Antibody Fv variants against Amphinase-2

The target is Amphinase-2 from Lithobates pipiens: KPKEDREWEKFKTKHITSQSVADFNCNRTMNDPAYTPDGQCKPINTFIHSTTGPVKEICRRATGRVNKSSTQQFTLTTCKNPIRCKYSQSNTTNFICITCRDNYPVHFVKTGKC

The starting Fv is: VH: EVQLVQSGAEVKKPGASVKVSCKASGYTFANPAIHWVRQAPGQGLEWIGGIRAYNGKTFYRRKFQGRVTMTADTSTSTVYMELSSLRSEDTAVYYCARPIVTEIHYKTYWGQGTLVTVSS VL: DVQVTQSPSSLSASVGDRVTITCRSSQSLLSRFGIDRLSWYLHKPGKAPQLLIYEMDTLTSGVPDRFSGSGSGTDFTLTISSLQPEDFATYYCQQNLNRPRTFGQGTKVEIK

Predicted starting complex, target first:
């Protein structure tokens, strides 16, 4: 399907959630077969509790592929350290470092500024 | 420092069985699946199947169903692939592989390969 | 089983050439999350396969950006924008949406 931008669509699927922190569940999310089709439990993933606009804004004036730090903090959930695919869940508020391709977020680099 | 180390080369006669080992180090063994892939001389890569070490659940390509058995020994961090009723067309290099998904990217670690030669 | 078919089976090229390899899947590789589950591997004799691209267009860490992937659904392309001496190898596409995982037959890229 020709979407607006395939890398941006992947980023949204992997890293942006409309769920509140209170409703978010790492085990449910990280074990969805459509999310992990190889039957592998992914060792770590960070979810940004936001609409897409503020995240896209980080890349607004970027050209080419460049890492950029957010100027605002986001509420984040990190799912990590699975034991038998049961995750530790950590909630934090921090800046994010992402890779922009032009004005599209395409990769989550790390929690915190670049 | 994920490492997958496979057992050494084997020479077998048609009709025999071979059991190839793949020992893992540098990560928690029980969670990830280990896949097996082979390449016969002059041929492309062929996926055989895999095993999730934690629960022993296997998934085999239909072509190999009935001839392949994959097992795991969590105490030694080793998986095994046994192929029975060997034929000359089973001559190949056999690889084990472990996909790893990080937050940034996807990686696959591979064993060094094990040559299995089936000759009369 | 999902079949993936590559074209061409082999090609000869010179350093600096642009190389294009295609992969066609017998059924769509687009997951319900909008991600195409197609990977590209590089394989040299005596070495283990090397993953170049996953999810159709995502480069593996450390892979030079002269490699790129494109396509959607059933039709996919690997492009090497300017071939280098280390790029002479056999390239495979692999679908990983459905079990069994399946590889294309390979495309051997040889020095002209």

The site includes helical target residues R6, K10, T13 and K14, a loop running from D32 to P43, and another from P82 to C85. It offers several basic side chains, acids at D32 and D38, and polar and backbone groups for hydrogen bonding. Binder residues are marked heavy or light, and numbering is sequential along each chain, with no antibody scheme applied. All structures and outcomes here are computed predictions, untested by experiment. Each mutant is made from and compared with the working design, the best so far, which is initially the starting Fv.

1. Light R32Y replaces an arginine in CDR-L1 with an aromatic residue. The model cannot place the starting Fv reliably, so the arginine has no assignable contacts. The mutant ranks just as poorly, remains unplaced and is set aside.

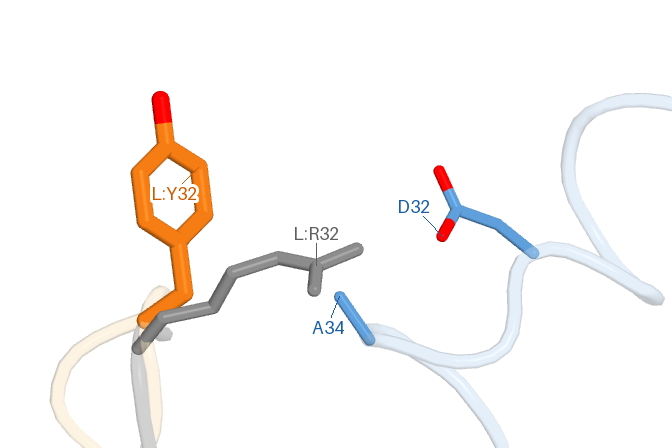
Light R32Y is shown near target D32 and A34, with the old side chain gray, the new one orange and target residues blue. Dashes in these pictures mark polar contacts in a single prediction; the description keeps to bonds found in a majority of the models.

2. Light R32K, F33L and I35N keep a positive charge, remove a ring and add an amide in CDR-L1, where the original contacts are unknown. The ranking is no better. With the docking still uncertain, little can be read into any one substitution.

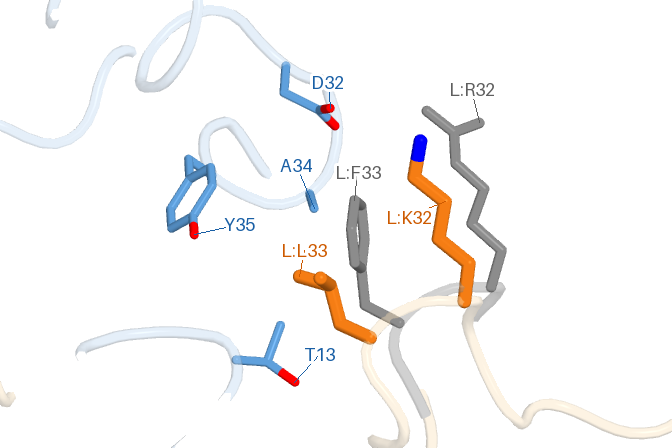
Light F33L and R32K are shown with target T13, D32, A34 and Y35.

3. Light R37E reverses the charge of a CDR-L1 residue with no established partner. By the model, this mutant is no more likely to bind than the start, and its position on the target stays unresolved.

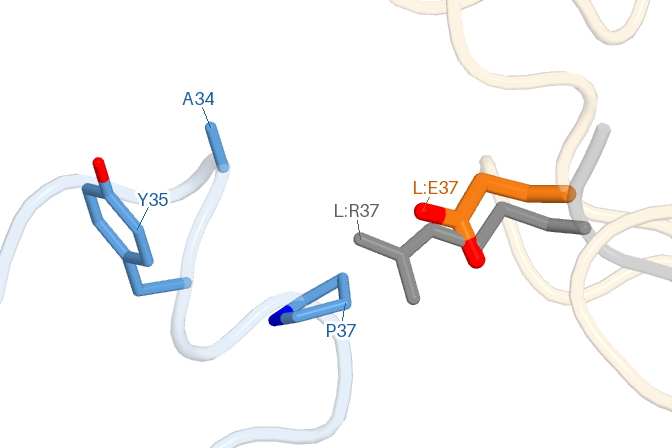
Light R37E is shown with target A34, Y35 and P37.

4. Heavy R52S and Y54D make CDR-H2 smaller and more acidic, while heavy E103F trades a CDR-H3 acid for a ring. None of the old residues has a dependable contact. The result ranks equally poorly and offers no trustworthy interface to interpret.

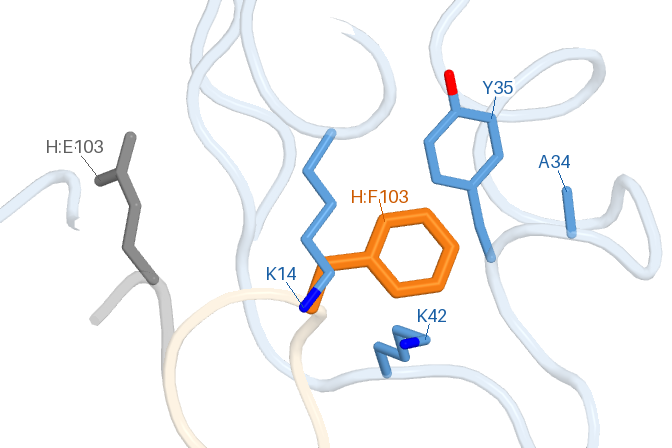
Heavy E103F is shown with target K14, A34, Y35 and K42, with the old binder laid onto the new pose.

5. Heavy A33S adds a hydroxyl to CDR-H1 and light R37M removes a charge from CDR-L1, again at positions without known partners. Neither the ranking nor the certainty of placement improves, so the start remains the working design.

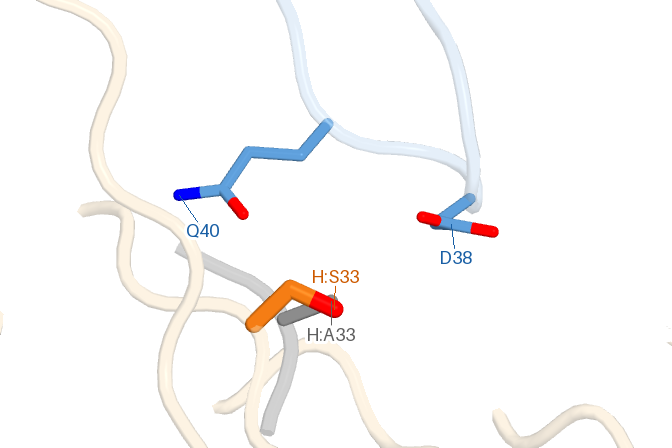
Heavy A33S is shown with target D38 and Q40, with the old binder overlaid on the new pose.

6. Heavy P32N replaces a CDR-H1 proline whose contacts are undefined. The mutant ranks far better and becomes the working design. The Fv now takes a defined position, with heavy N32 hydrogen bonding to target Q40. Proline restricts the backbone and cannot donate a hydrogen bond, so the gain probably reflects a freed loop as well as the new amide.

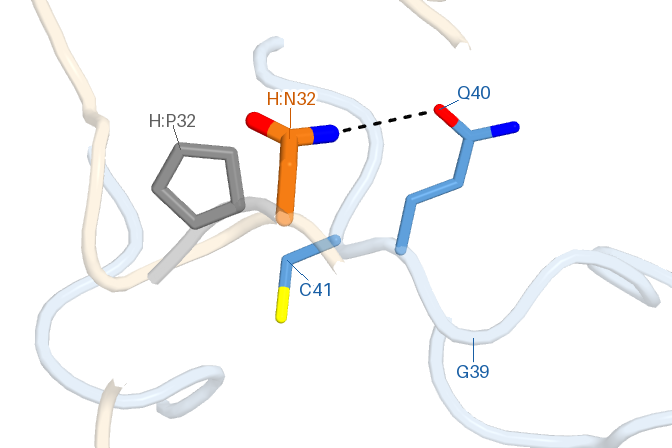
Heavy P32N is shown with target G39, Q40 and C41.

7. Light S31N and T58S alter a serine that grazes target A34 and a CDR-L2 threonine that hydrogen bonds to target K10. The modelled interface improves slightly, and both are carried forward. Light N31 bonds to the backbone of target A34 and light S58 keeps the lysine bond, while light R37 loses its bond to the target Y35 backbone. Asparagine's longer reach may help, but neither substitution is isolated.

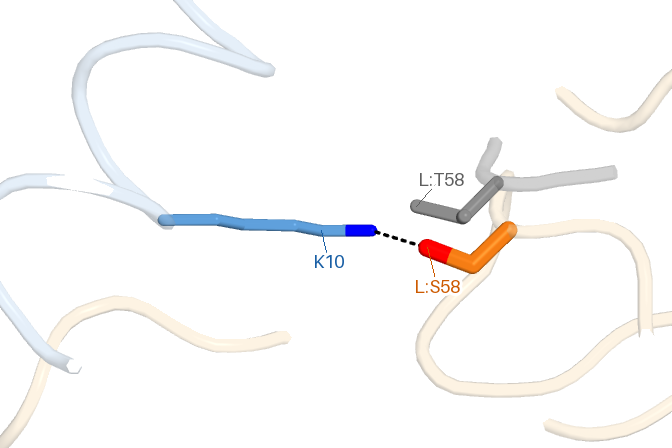
Light T58S is shown with target K10.

8. Light F33L changes a ring resting against target T13, A34 and Y35. Predicted binding is about the same, and the working design stands. Leucine covers the same residues, which suggests that this patch accepts hydrophobic bulk without needing an aromatic ring.

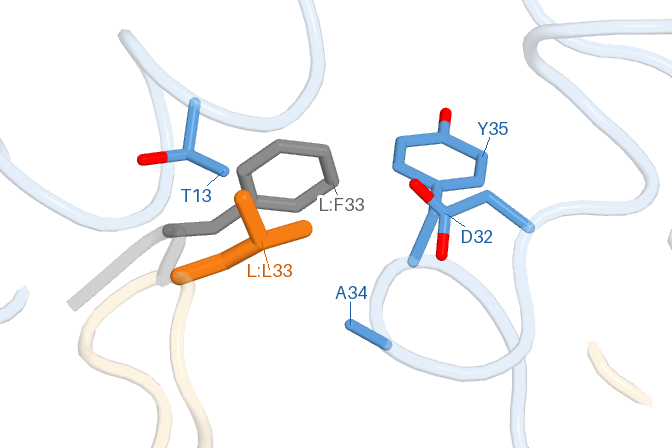
Light F33L is shown with target T13, D32, A34 and Y35.

9. Heavy V101Y and light R37Q accompany light F33L. The valine lies against target Q40 and K42, the arginine meets target P37 and bonds to the A34 backbone, and the phenylalanine sits as before. The ranking hardly moves, and nothing is kept. Tyrosine retains the valine's partners and leucine adds a backbone hydrogen bond to target T13, but glutamine only brushes target P37. Gains and losses may cancel.

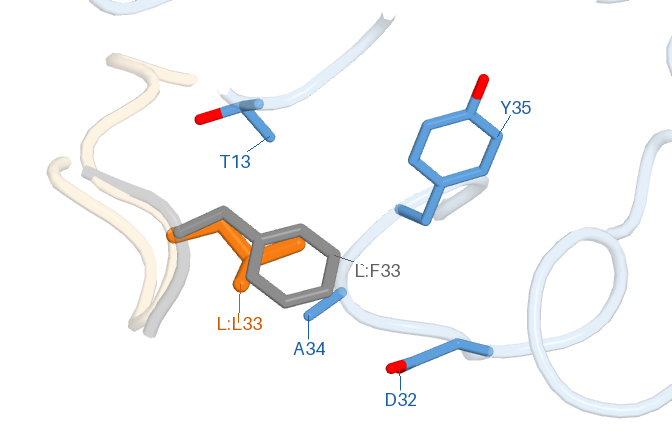
Light F33L is drawn beside target T13, D32, A34 and Y35.

10. Heavy T102D, light F33L and light N96T change a threonine at the edge of target K42 and P43, the same phenylalanine, and a CDR-L3 asparagine bonded to target D38. This mutant is expected to be a slightly stronger binder and becomes the working design. Heavy D102 forms a salt bridge with target K42, light L33 preserves the packing, and light T96 has no steady partner. The charge pair is a plausible contributor, since light F33L alone is neutral, but the credit belongs to the set.

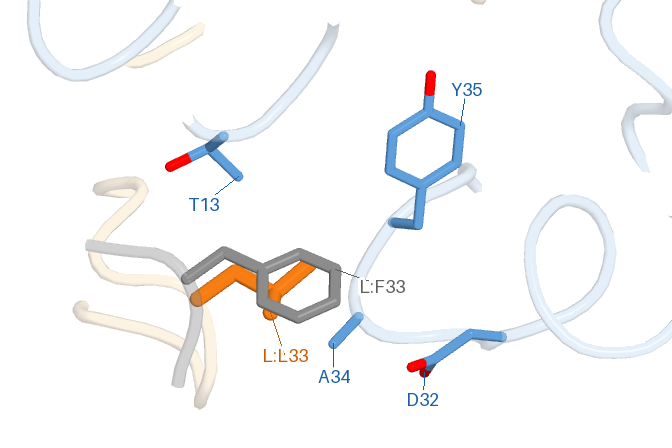
Light F33L appears with target T13, D32, A34 and Y35.

11. Light R32K and M56A replace an arginine that pairs with target D32 and lies against A34, and a methionine resting on target R6. The mutant ranks about level and is not adopted. Lysine reproduces the arginine's contacts, while alanine only skims target R6 and K10. Either positive residue seems to serve, and the methionine's packing appears dispensable here.

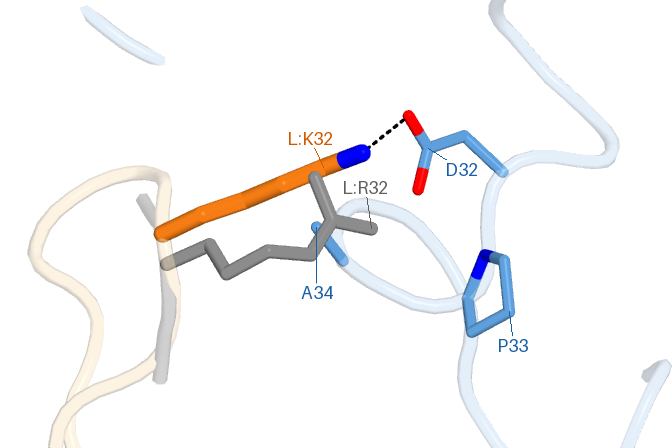
Light R32K is shown with target D32, P33 and A34.

12. Light R99Y changes a CDR-L3 arginine with no persistent target contact. The model finds binding about as likely as before, so arginine stays. Tyrosine hydrogen bonds to the backbone of target P37, but heavy N32 loses its hold on target Q40, possibly offsetting the addition.

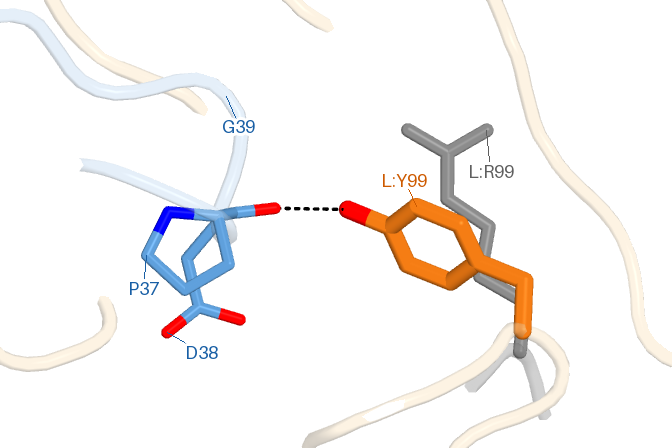
Light R99Y is shown with target P37, D38 and G39.

13. Light Y54W enlarges a framework residue that just reaches target K10. There is no appreciable change in rank, and tyrosine is retained. Tryptophan makes only glancing contact with target K10 and K14, so the position is probably too peripheral for a larger ring to help.

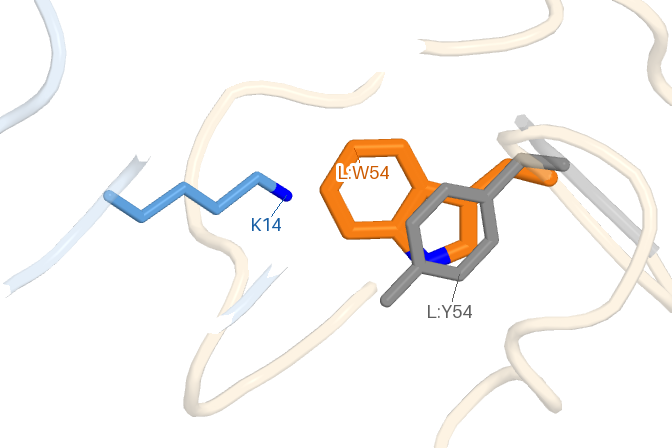
Light Y54W is shown with target K14.

14. Heavy V101L, heavy Y106K and light N31D alter residues that meet target Q40 and K42, target P43, and the target A34 backbone, respectively. Predicted binding is essentially unchanged, and the working design stands. Leucine lies against target Q40 and P43, lysine finds no stable partner, and aspartate loses the backbone bond, plausibly because it lacks asparagine's donor. New bonds from heavy H35 and R52 to the target backbone at D38 and G39 may compensate.

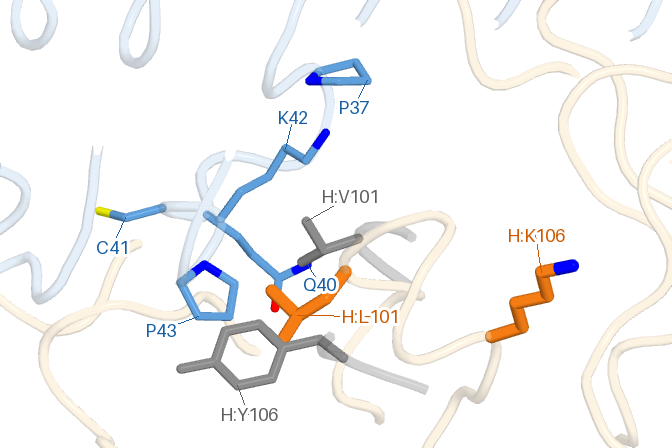
Heavy V101L and Y106K are shown with target P37, Q40, C41, K42 and P43.

15. Heavy N32T replaces the asparagine that both hydrogen bonds to and rests against target Q40. The modelled interface deteriorates slightly, so asparagine stays. Threonine keeps the bond without the packing, and the bridge from heavy D102 to target K42 disappears. A small polar residue evidently fits, though the shorter, branched one may seat the loops less well.

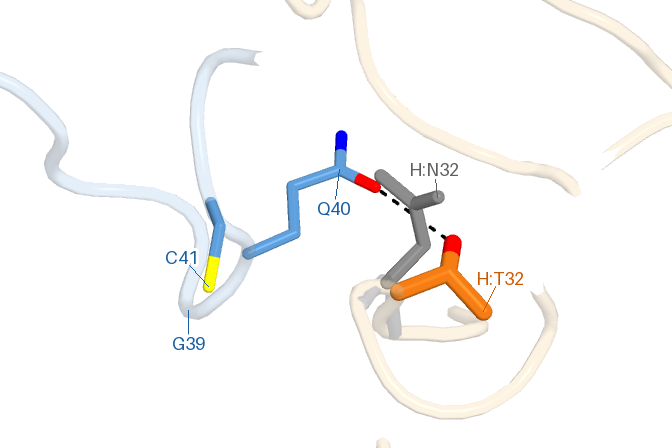
Heavy N32T is shown with target G39, Q40 and C41.

16. Heavy Y106D puts an acid in place of a CDR-H3 tyrosine lying against target P43. The mutant is predicted to bind more tightly and becomes the working design. The aspartate has no steady target contact, so direct contacts do not explain the gain. Heavy E103 now forms salt bridges with target K14 and K42, while heavy D102 loses its bridge to the latter. Added negative charge may suit this basic surface, or the loop may settle differently. Lysine here brings no gain in mutant 14, which is compatible with a charge effect.

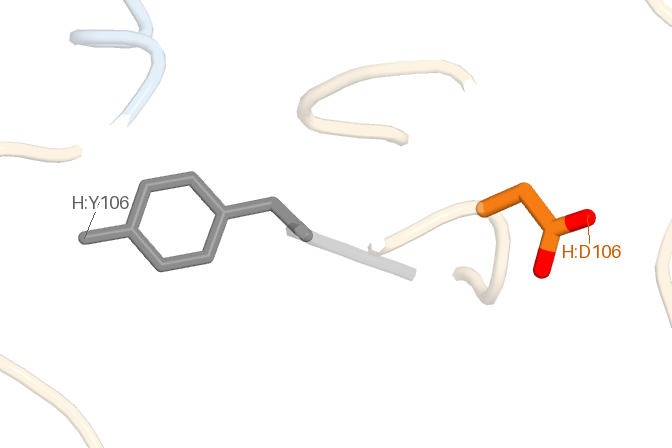
Heavy Y106D is shown with the old binder laid onto the new pose and no target residue close enough to draw.

17. Heavy H35K changes a CDR-H1 histidine that sits against target D38. It ranks about the same and is not kept. Despite its complementary charge, lysine makes no lasting contact with the target. An opposite charge nearby is apparently insufficient without suitable geometry.

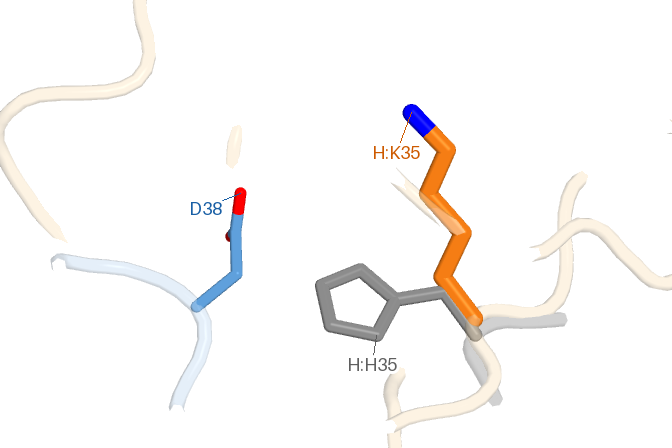
Heavy H35K is shown with target D38.

18. Heavy V101L and light R32K replace the valine against target Q40 and the arginine at target D32 and A34. A weaker binder is expected, and both are dropped. Lysine preserves the arginine's contacts and leucine extends to target P43, but heavy N32 loses target Q40 and heavy A33 loses target G39. Extra bulk might disturb CDR-H1, yet both substitutions appear in earlier neutral mutants, so the cause is unresolved.

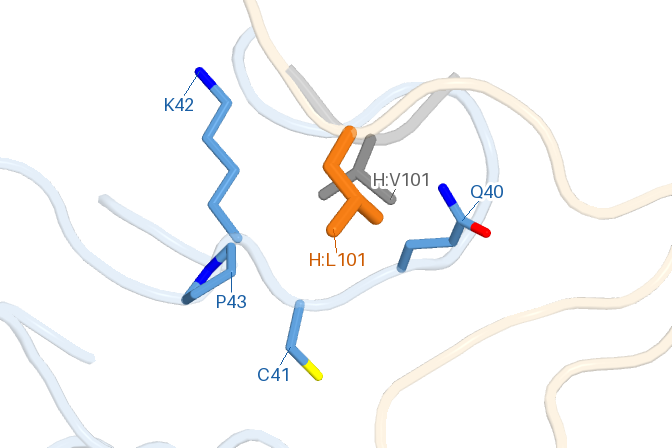
Heavy V101L is shown with target Q40, C41, K42 and P43.

19. Heavy N32F, heavy H105Y and light S58N change the residues that engage target Q40, P43 and K10, respectively. The mutant is predicted to bind more weakly and is set aside. Heavy Y105 and light N58 keep their predecessors' contacts, while heavy F32 covers target Q40 and P43 without a hydrogen bond. Neighbouring heavy N31 loses its bonds to the target backbone at P82 and R84. The ring may displace CDR-H1, although it is not tested alone.

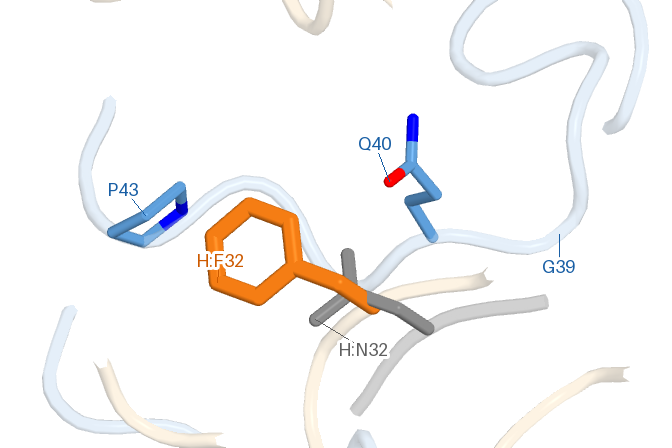
Heavy N32F is shown with target G39, Q40 and P43.

The best design is mutant 16, which carries heavy P32N, T102D and Y106D with light S31N, F33L, T58S and N96T. It ranks far better than the start, and its interface is predicted with moderate confidence.

Its sequence is: VH: EVQLVQSGAEVKKPGASVKVSCKASGYTFANNAIHWVRQAPGQGLEWIGGIRAYNGKTFYRRKFQGRVTMTADTSTSTVYMELSSLRSEDTAVYYCARPIVDEIHDKTYWGQGTLVTVSS VL: DVQVTQSPSSLSASVGDRVTITCRSSQSLLNRLGIDRLSWYLHKPGKAPQLLIYEMDSLTSGVPDRFSGSGSGTDFTLTISSLQPEDFATYYCQQTLNRPRTFGQGTKVEIK

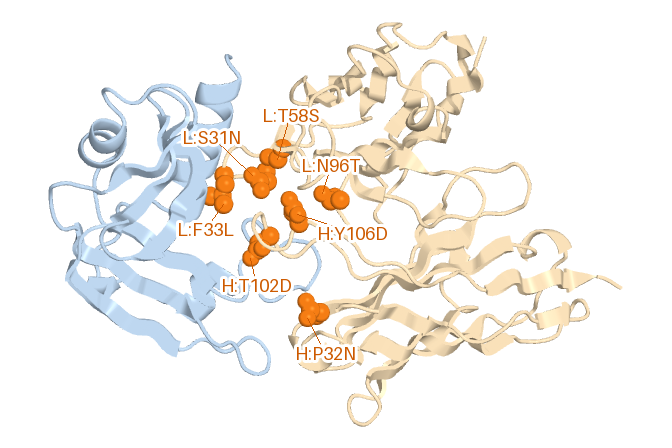
The whole final complex is shown with the target pale blue, the binder pale orange and side chains that differ from the start as orange spheres.

Above all, the predictions favor a small polar residue at heavy 32, preferably asparagine, facing target Q40. Its hydrogen bond disappears in several neutral mutants, so loop shape may matter more than that bond. Around it, heavy N31 bonds to the target backbone at C41, P82 and R84, heavy A33, P99 and V101 gather around target Q40, and heavy Y54 covers target R84 and C85.

They also favor an acidic CDR-H3, with heavy E103 bridging target K14 and K42, aspartate at heavy 106 and, less certainly, aspartate at heavy 102. The light chain continues the charge matching, though these pairs are not tested individually in a placed design: light E55 and D57 meet target R6, K10 and K14, while light R32 and R101 meet target D32 and D38. Light 33 accepts leucine or phenylalanine against target T13, A34 and Y35, and small polar residues at light 31 and 58 supply hydrogen bonds.

The main thing to avoid is proline at heavy 32, and probably a large aromatic there too. The predictions give no reason to enlarge heavy 101 or light 54, or to place lysine at heavy 35.